# Nanobody designs against a helical face of bacterial ferritin

A methionine between two phenylalanines marked the site on the target, a bacterial ferritin. With nearby valines, these formed a hydrophobic patch bordered by charged side chains.

Target sequence: MPSERFVDALNDQIAREFAAAQQYTAIGAWYESQTLPRLAEFFNEQAEEERGHARKMIQYLLDTGAPVRIGAVPAPRCDFADHVEPIRTGLEQERQNTVEISKLFEIARETRDHASEVFMHWFITEQVEEERVMGDLLQVAERVRDFPMMLEEFLAREGDKLRDE

Starting nanobody: QVQLQESGGGLVQPGGSLTLSCAASGYTGNIFFEGWFRQAPGKENEGVAAIASGSGFTTYADSVKGRFTISRDNAKDTVYLRMNSLKPEDTAIYYCASVPIDGPPVRVFDYWGQGTQVTVSS

Co-folded model of the target and the binder:
């Protein structure tokens, strides 16, 4: 059974994963309101991925016989000044999440909890990909900042490659 | 090394027409889009028109829609900006840009020309 420290931290992380899903949902809705449907779809899919991360953590607690606590989720940011700002918000969120994932890994290591350490490897690897994908999208968005429809065109042409690698 | 050279700028009367050209050389890799930007005295750089490679999708700043047309000659690696019904507020240095993309992970490059002056005055 994981340590009380790890169980408490993982339950806090579950709330952070759901908060990330809420933020990506708000971003998707904002892009839809701006008539940027491919960006909206991209962020709606990101929201579903974050909910999947939360479910994976919930299942681990259940599999180990640890208590699950579904905590409160703060309201996401719903207003943005331009079409690039939501992507920057997403990247900042992913970078912060990487910090929190690393803290969970350290708790597992400090408590000599080998099973939880292995469990956290998946999320460490996932965060490398999440930061890369959002960073790549931000790079393109900055380059075509004056042409929001070119960012939509980028996702139409390269969106599958962005996520699959 | 990729190089972009603008040409076709000059002095023109209001209501006149001008066509800018942007010839690319030394080009390798996958172009995602090419575009025209302008900077008027004392103002920030702004996008004017862009064309996506492959699909040929074009988009324009609201201030130039219906007056300007971007096009590409793939055989010559040249992008054009046909400017009709020119107004004094179109006076600016016009730059072309080419944005190749490589990856994943995505690496975005931007190449800029040196600019060509367009002056619209009576």

Every structure and binding outcome here was predicted from a modeled interface, and none was measured. Numbering is sequential along each chain, with no antibody scheme applied.

At the start, binder CDR1 and CDR2 surrounded target Met150 and Phe147, while CDR3 ran past target Asp136, Gln139 and Arg143. Each design was compared with the best so far, the parent sequence, and its substitutions were kept only if it did better.

## 1. F33M+V106I

With F33M+V106I, predicted association with the target improved. In CDR1, Met33 took over the phenylalanine's contacts with target Val144, Phe147 and Met150, so an aromatic ring seemed unnecessary there. In CDR3, Ile106 kept the backbone hydrogen bond to target Asp136 and added another to Gln139. Either substitution could have helped, and both entered the parent sequence.

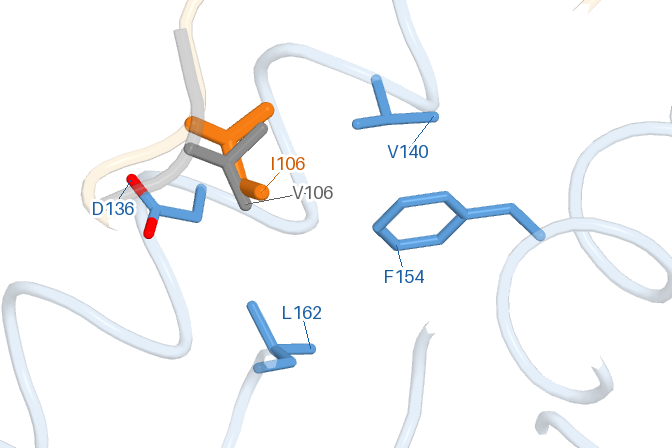
V106I near target Asp136, Val140, Phe154 and Leu162, with the old side chain gray, the new one orange and target residues blue. The close-ups each come from a single predicted structure, whose polar contacts are dashed; the description keeps to bonds found in a majority of the models.

## 2. P105H+R107I

Looked at P105H+R107I. Predicted call: reduced binding. Both CDR3 positions had been marginal, and His105 lost even the proline's light contact with target Arg132 and Asp136. Neighboring binder residues Ile106 and Val108 lost their backbone hydrogen bonds to target Gln139, suggesting a shift in the loop.

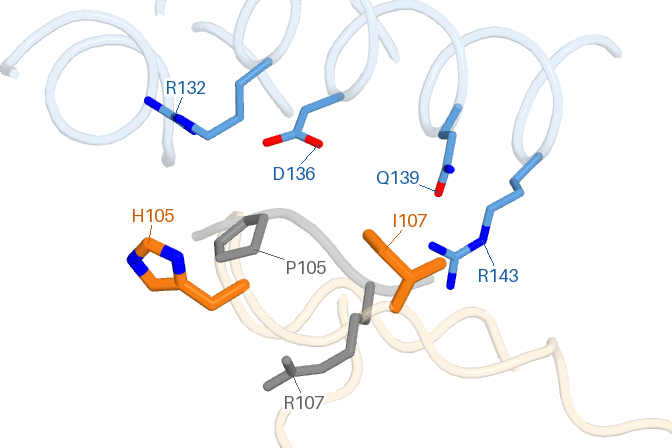
P105H+R107I beside target Arg132, Asp136, Gln139 and Arg143.

## 3. F32I+M33V

Due to F32I+M33V, the modeled interaction was badly undermined, and no reliable complex emerged. Binder Phe32 had lain against target Met150, Glu153, Phe154 and Arg157, with Met33 covering the adjoining patch. The shorter, β-branched replacements may have been unable to reach these surfaces.

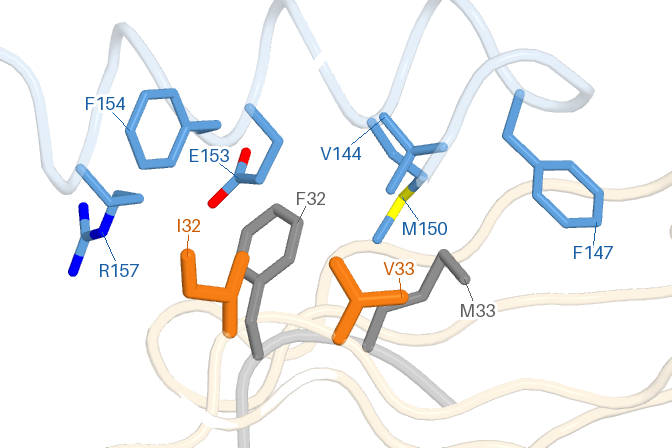
F32I+M33V with target Val144, Phe147, Met150 and Phe154.

## 4. T59L+P104Y

With T59L+P104Y, predicted association deteriorated. In CDR2, Leu59 added target Met149 to the threonine's contacts. In CDR3, Tyr104 replaced a peripheral proline, hydrogen-bonding to target Glu158 and meeting Lys161 and Leu162. However, binder Met33 lost target Phe147 and binder Phe57 lost target Met150, so gains at the rim may have come at the center's expense.

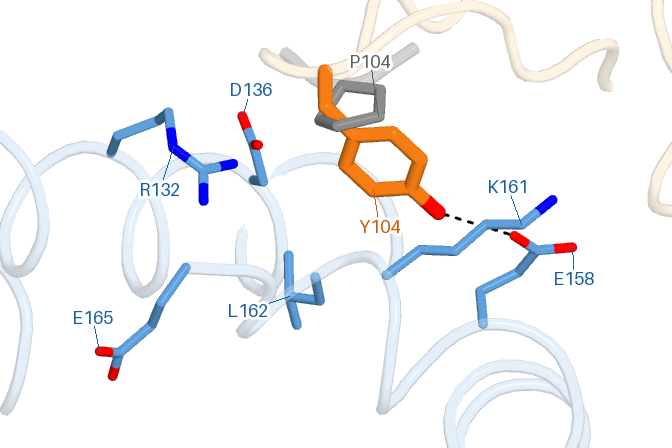
P104Y near target Glu158, Lys161 and Leu162.

## 5. F32Q+I101Y

Looked at F32Q+I101Y. Predicted call: greatly reduced binding, with the nanobody's placement uncertain. Binder Phe32 and Ile101 had both contacted target Phe154, and Ile101 also reached Val140. A polar glutamine and a bulky tyrosine plausibly fitted this hydrophobic surface poorly, though their effects could not be separated.

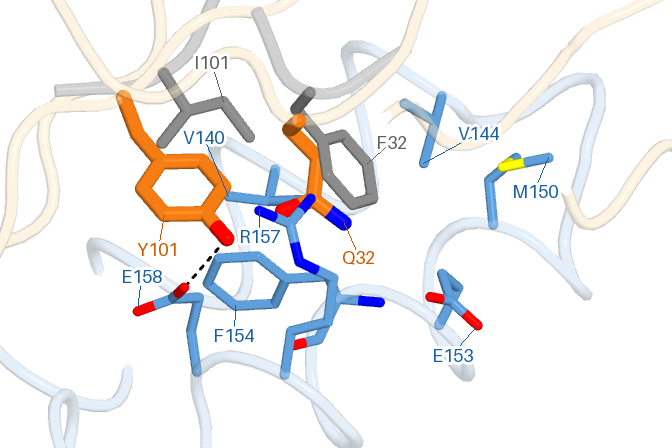
F32Q+I101Y around target Val140, Met150 and Phe154.

## 6. A52L+I101V

Due to A52L+I101V, the predicted interaction was severely weakened. In CDR2, Leu52 still met target Met150 and Glu153, but binder Ser55 lost its hydrogen bond to that glutamate. Val101 lost target Val140 and only grazed Phe154. Crowding at 52, lost reach at 101, or both could account for the result.

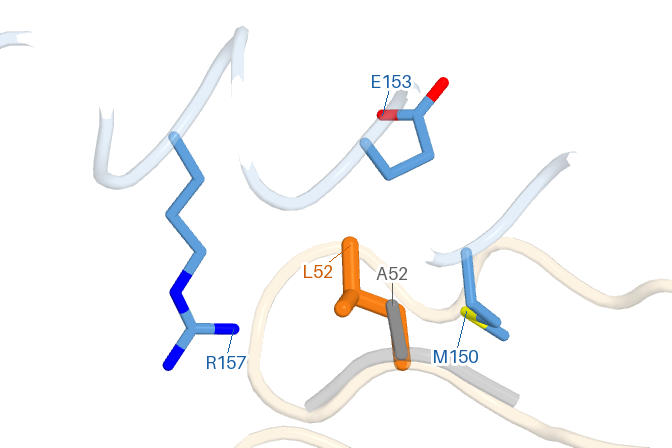
A52L against target Met150, Glu153 and Arg157.

## 7. G54K+D110R

With G54K+D110R, modeled association improved. CDR2 position 54 had no lasting target contact before or after. In CDR3, Arg110 gave up the aspartate's salt bridge to target Arg143 and hydrogen-bonded to that residue's backbone instead. Binder Ile106 gained target Lys161 and Leu162 but lost its bond to Asp136. The added positive charge may have suited this acid-rich target, and both substitutions were carried forward.

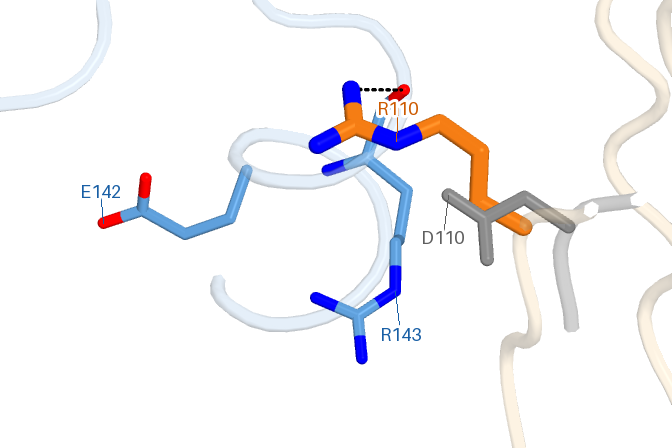
D110R beside target Glu142 and Arg143.

## 8. N30S+V108A

Looked at N30S+V108A. Predicted call: essentially unchanged binding. CDR1 position 30 stayed clear of the target. In CDR3, Ala108 lost the valine's contact with target Gln139 but kept Val140 and Arg143, forming a backbone hydrogen bond to the latter. The smaller side chain seemed tolerable, but the parent sequence stood.

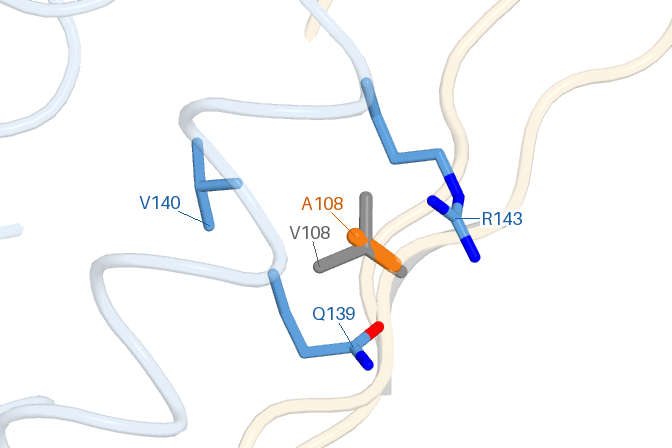
V108A with target Gln139, Val140 and Arg143.

## 9. M33D+G103S

Due to M33D+G103S, the modeled interaction was heavily undermined, leaving no dependable binding geometry. Binder Gly103 had only brushed target Lys161, whereas Met33 had occupied the hydrophobic patch. Burying an aspartate's charge there was the likelier problem, although losing glycine could also have strained CDR3.

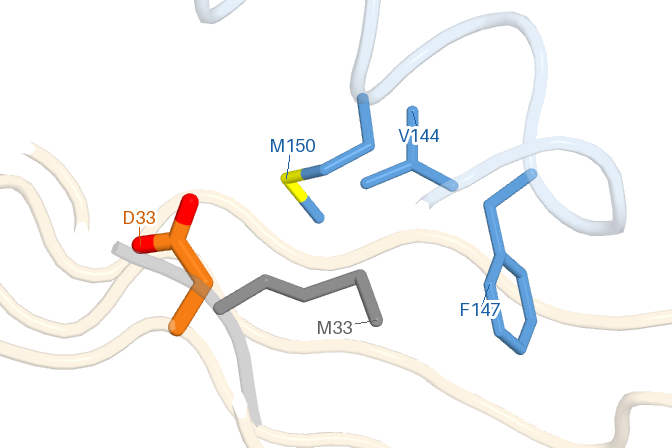
M33D overlaid on the parent's pose beside target Val144, Phe147 and Met150.

## 10. I101V+V108A

With I101V+V108A, predicted association deteriorated sharply. Binder Val101 left target Val140 and Phe154, Ala108 retained only faint contact with target Glu142, and binder Ile106 lost target Gln139, Lys161 and Leu162. Since V108A had been tolerated in design 8 and I101V also appeared in design 6, shortening Ile101 was the probable cause.

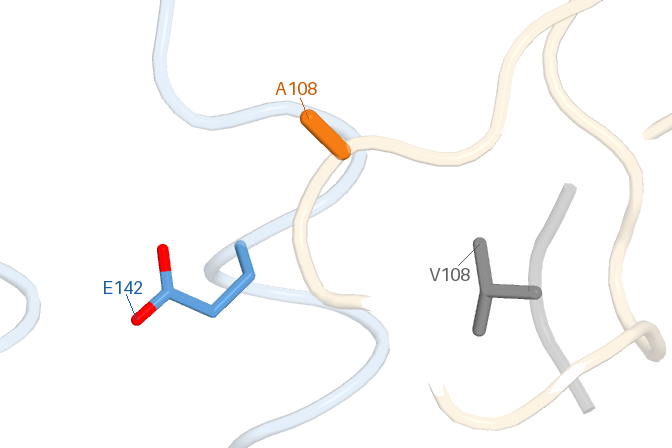
V108A near target Glu142, with the parent binder overlaid on the new pose.

## 11. S55G+R107Y

Looked at S55G+R107Y. Predicted call: much weaker binding, with no trustworthy docking arrangement. Glycine removed the CDR2 hydroxyl that had bonded to target Glu153. Tyrosine placed a rigid ring where binder Arg107 had skimmed target Gln139. Those modest contacts did not readily explain so large a drop.

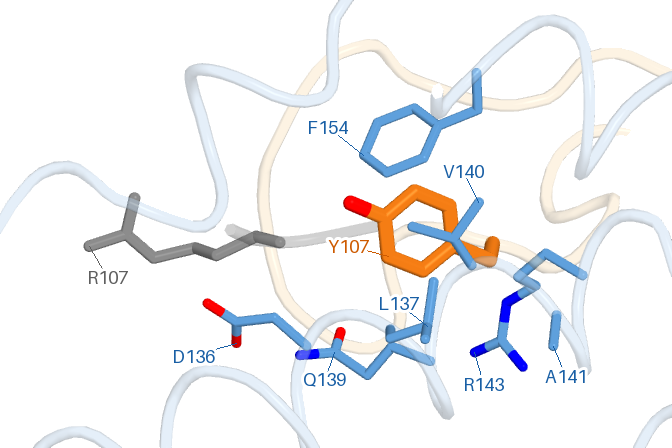
R107Y overlaid on the parent's pose near target Asp136, Gln139, Val140 and Arg143.

## 12. I51V+F57Y

After I51V+F57Y, the predicted interaction was undisturbed. In CDR2, position 51 remained marginal to target Met150, and Tyr57 preserved the phenylalanine's contacts with target Met149, Met150 and Glu153. The added hydroxyl apparently fitted without benefit, and neither substitution was kept.

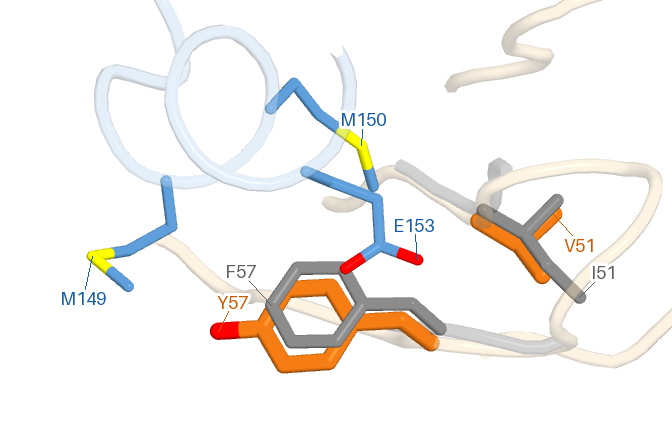
I51V+F57Y beside target Met149, Met150 and Glu153.

## 13. V99T+R110K

With V99T+R110K, modeled association deteriorated markedly. In CDR3, Thr99 lost the valine's slight contact with target Val144, and Lys110 did not reproduce the arginine's bond to the backbone of target Arg143. Binder backbone bonds to target Gln139 also disappeared. Positive charge alone may not have sufficed at 110, though the more polar Thr99 could have contributed.

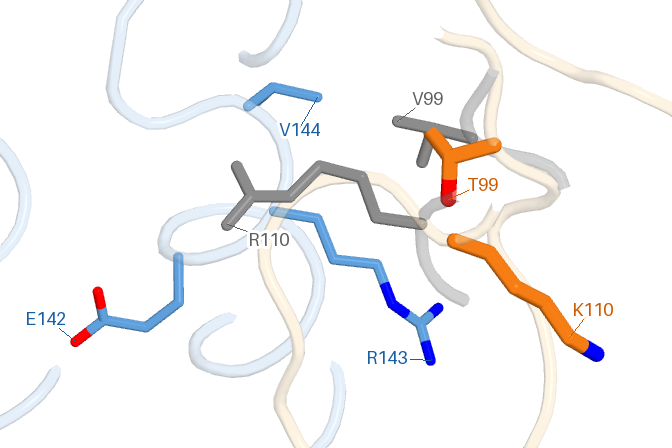
V99T+R110K near target Glu142, Arg143 and Val144.

## 14. K54H+S55R

Looked at K54H+S55R. Predicted call: reduced binding. In CDR2, His54 made a new contact with target Arg157, and Arg55 replaced the serine's hydrogen bond to target Glu153 with a salt bridge. Binder Ile101, however, lost target Val140. An exposed salt bridge may have been poor compensation for that hydrophobic contact.

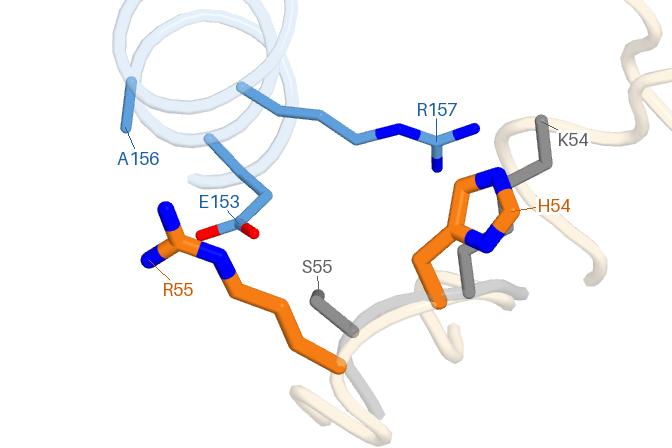
K54H+S55R with target Glu153, Ala156 and Arg157.

## 15. P100T+V108A

Due to P100T+V108A, the predicted interaction was reinforced. Binder position 100 had no stable target contact as either residue. Ala108 gave up target Val140 but made backbone hydrogen bonds to both Gln139 and Arg143, and binder Ala50 and Thr59 gained target Met150. Since V108A had brought no gain in earlier pairings, replacing the proline may have let CDR3 settle differently. This design became the parent sequence.

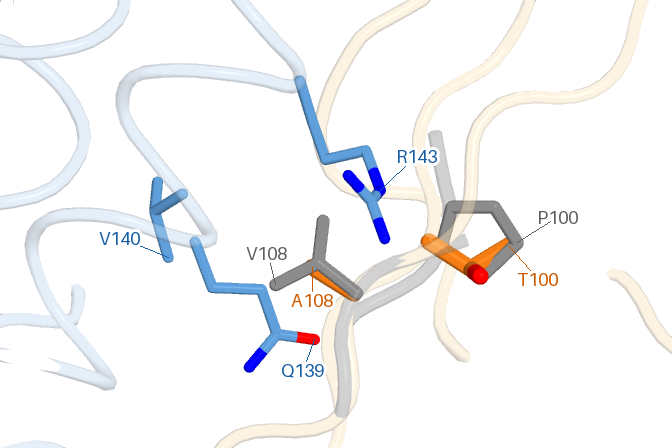
P100T+V108A near target Gln139, Val140 and Arg143.

## 16. F57W+G103Q

With F57W+G103Q, predicted association fell steeply. Binder Trp57 lost target Met149 and Glu153 and scarcely reached Met150, suggesting that the indole was too large for a place that accepted phenylalanine or tyrosine. Gln103 made no lasting contact, and the adjacent binder prolines lost target Asp164 and Arg132, so CDR3 may also have moved.

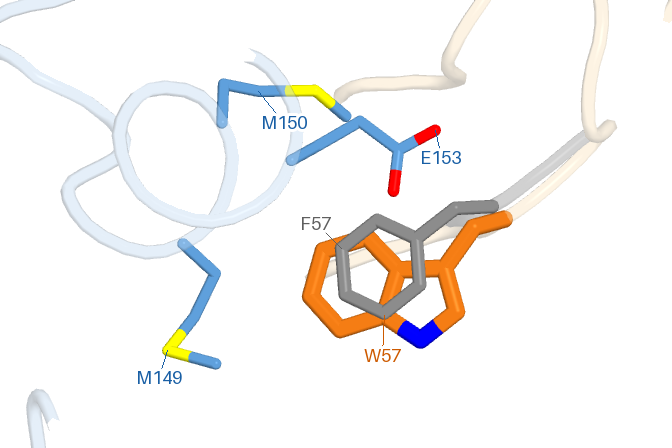
F57W beside target Met149, Met150 and Glu153.

## 17. A50V+R107I

Looked at A50V+R107I. Predicted call: greatly reduced binding, with no convincing complex. In CDR2, Ala50 had sat against target Phe147 and Met150, where valine may have been too bulky. Binder Arg107 had been peripheral, but R107I had also accompanied the drop in design 2 and could not be excluded.

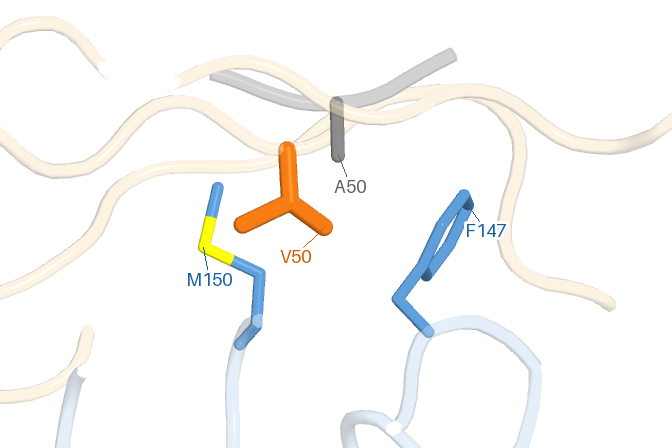
A50V against target Phe147 and Met150.

## What the predictions favored

Design 15 was the best overall, with a confidently modeled interface and far better predicted binding than the start. It carried F33M+G54K+P100T+V106I+V108A+D110R.

Final sequence: QVQLQESGGGLVQPGGSLTLSCAASGYTGNIFMEGWFRQAPGKENEGVAAIASKSGFTTYADSVKGRFTISRDNAKDTVYLRMNSLKPEDTAIYYCASVTIDGPPIRAFRYWGQGTQVTVSS

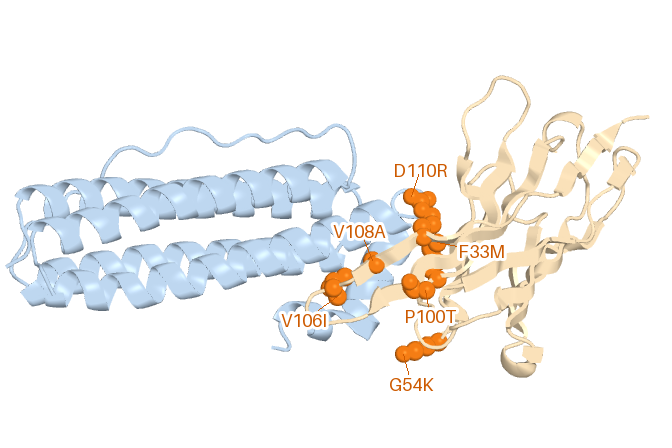
The final complex, with the target pale blue, the binder pale orange and substituted side chains as orange spheres.

The predictions favored close hydrophobic coverage of target Val140, Val144, Phe147, Met150 and Phe154. In the binder, that meant phenylalanine at 32 and 37, methionine or phenylalanine at 33, phenylalanine or tyrosine at 57, and isoleucine at 101. Small residues suited the spaces around target Met150, with alanine at 50 and 52 and threonine at 59.

At the polar rim, the models favored binder Ser55 bonding to target Glu153, and the backbone of Ile106 and Ala108 bonding to target Asp136, Gln139 and Arg143. Binder Arg110 ended in a salt bridge with target Asp146 and a hydrogen bond to the backbone of Glu142.

Substitutions always came in pairs, so individual preferences remained inferences. The predictions argued against shortening or adding polarity at binder positions 32 and 33, trimming Ile101, enlarging Ala50 or Ala52, placing tryptophan at 57, and replacing Gly103 or Arg107. They also disfavored new rim contacts that loosened the hydrophobic center.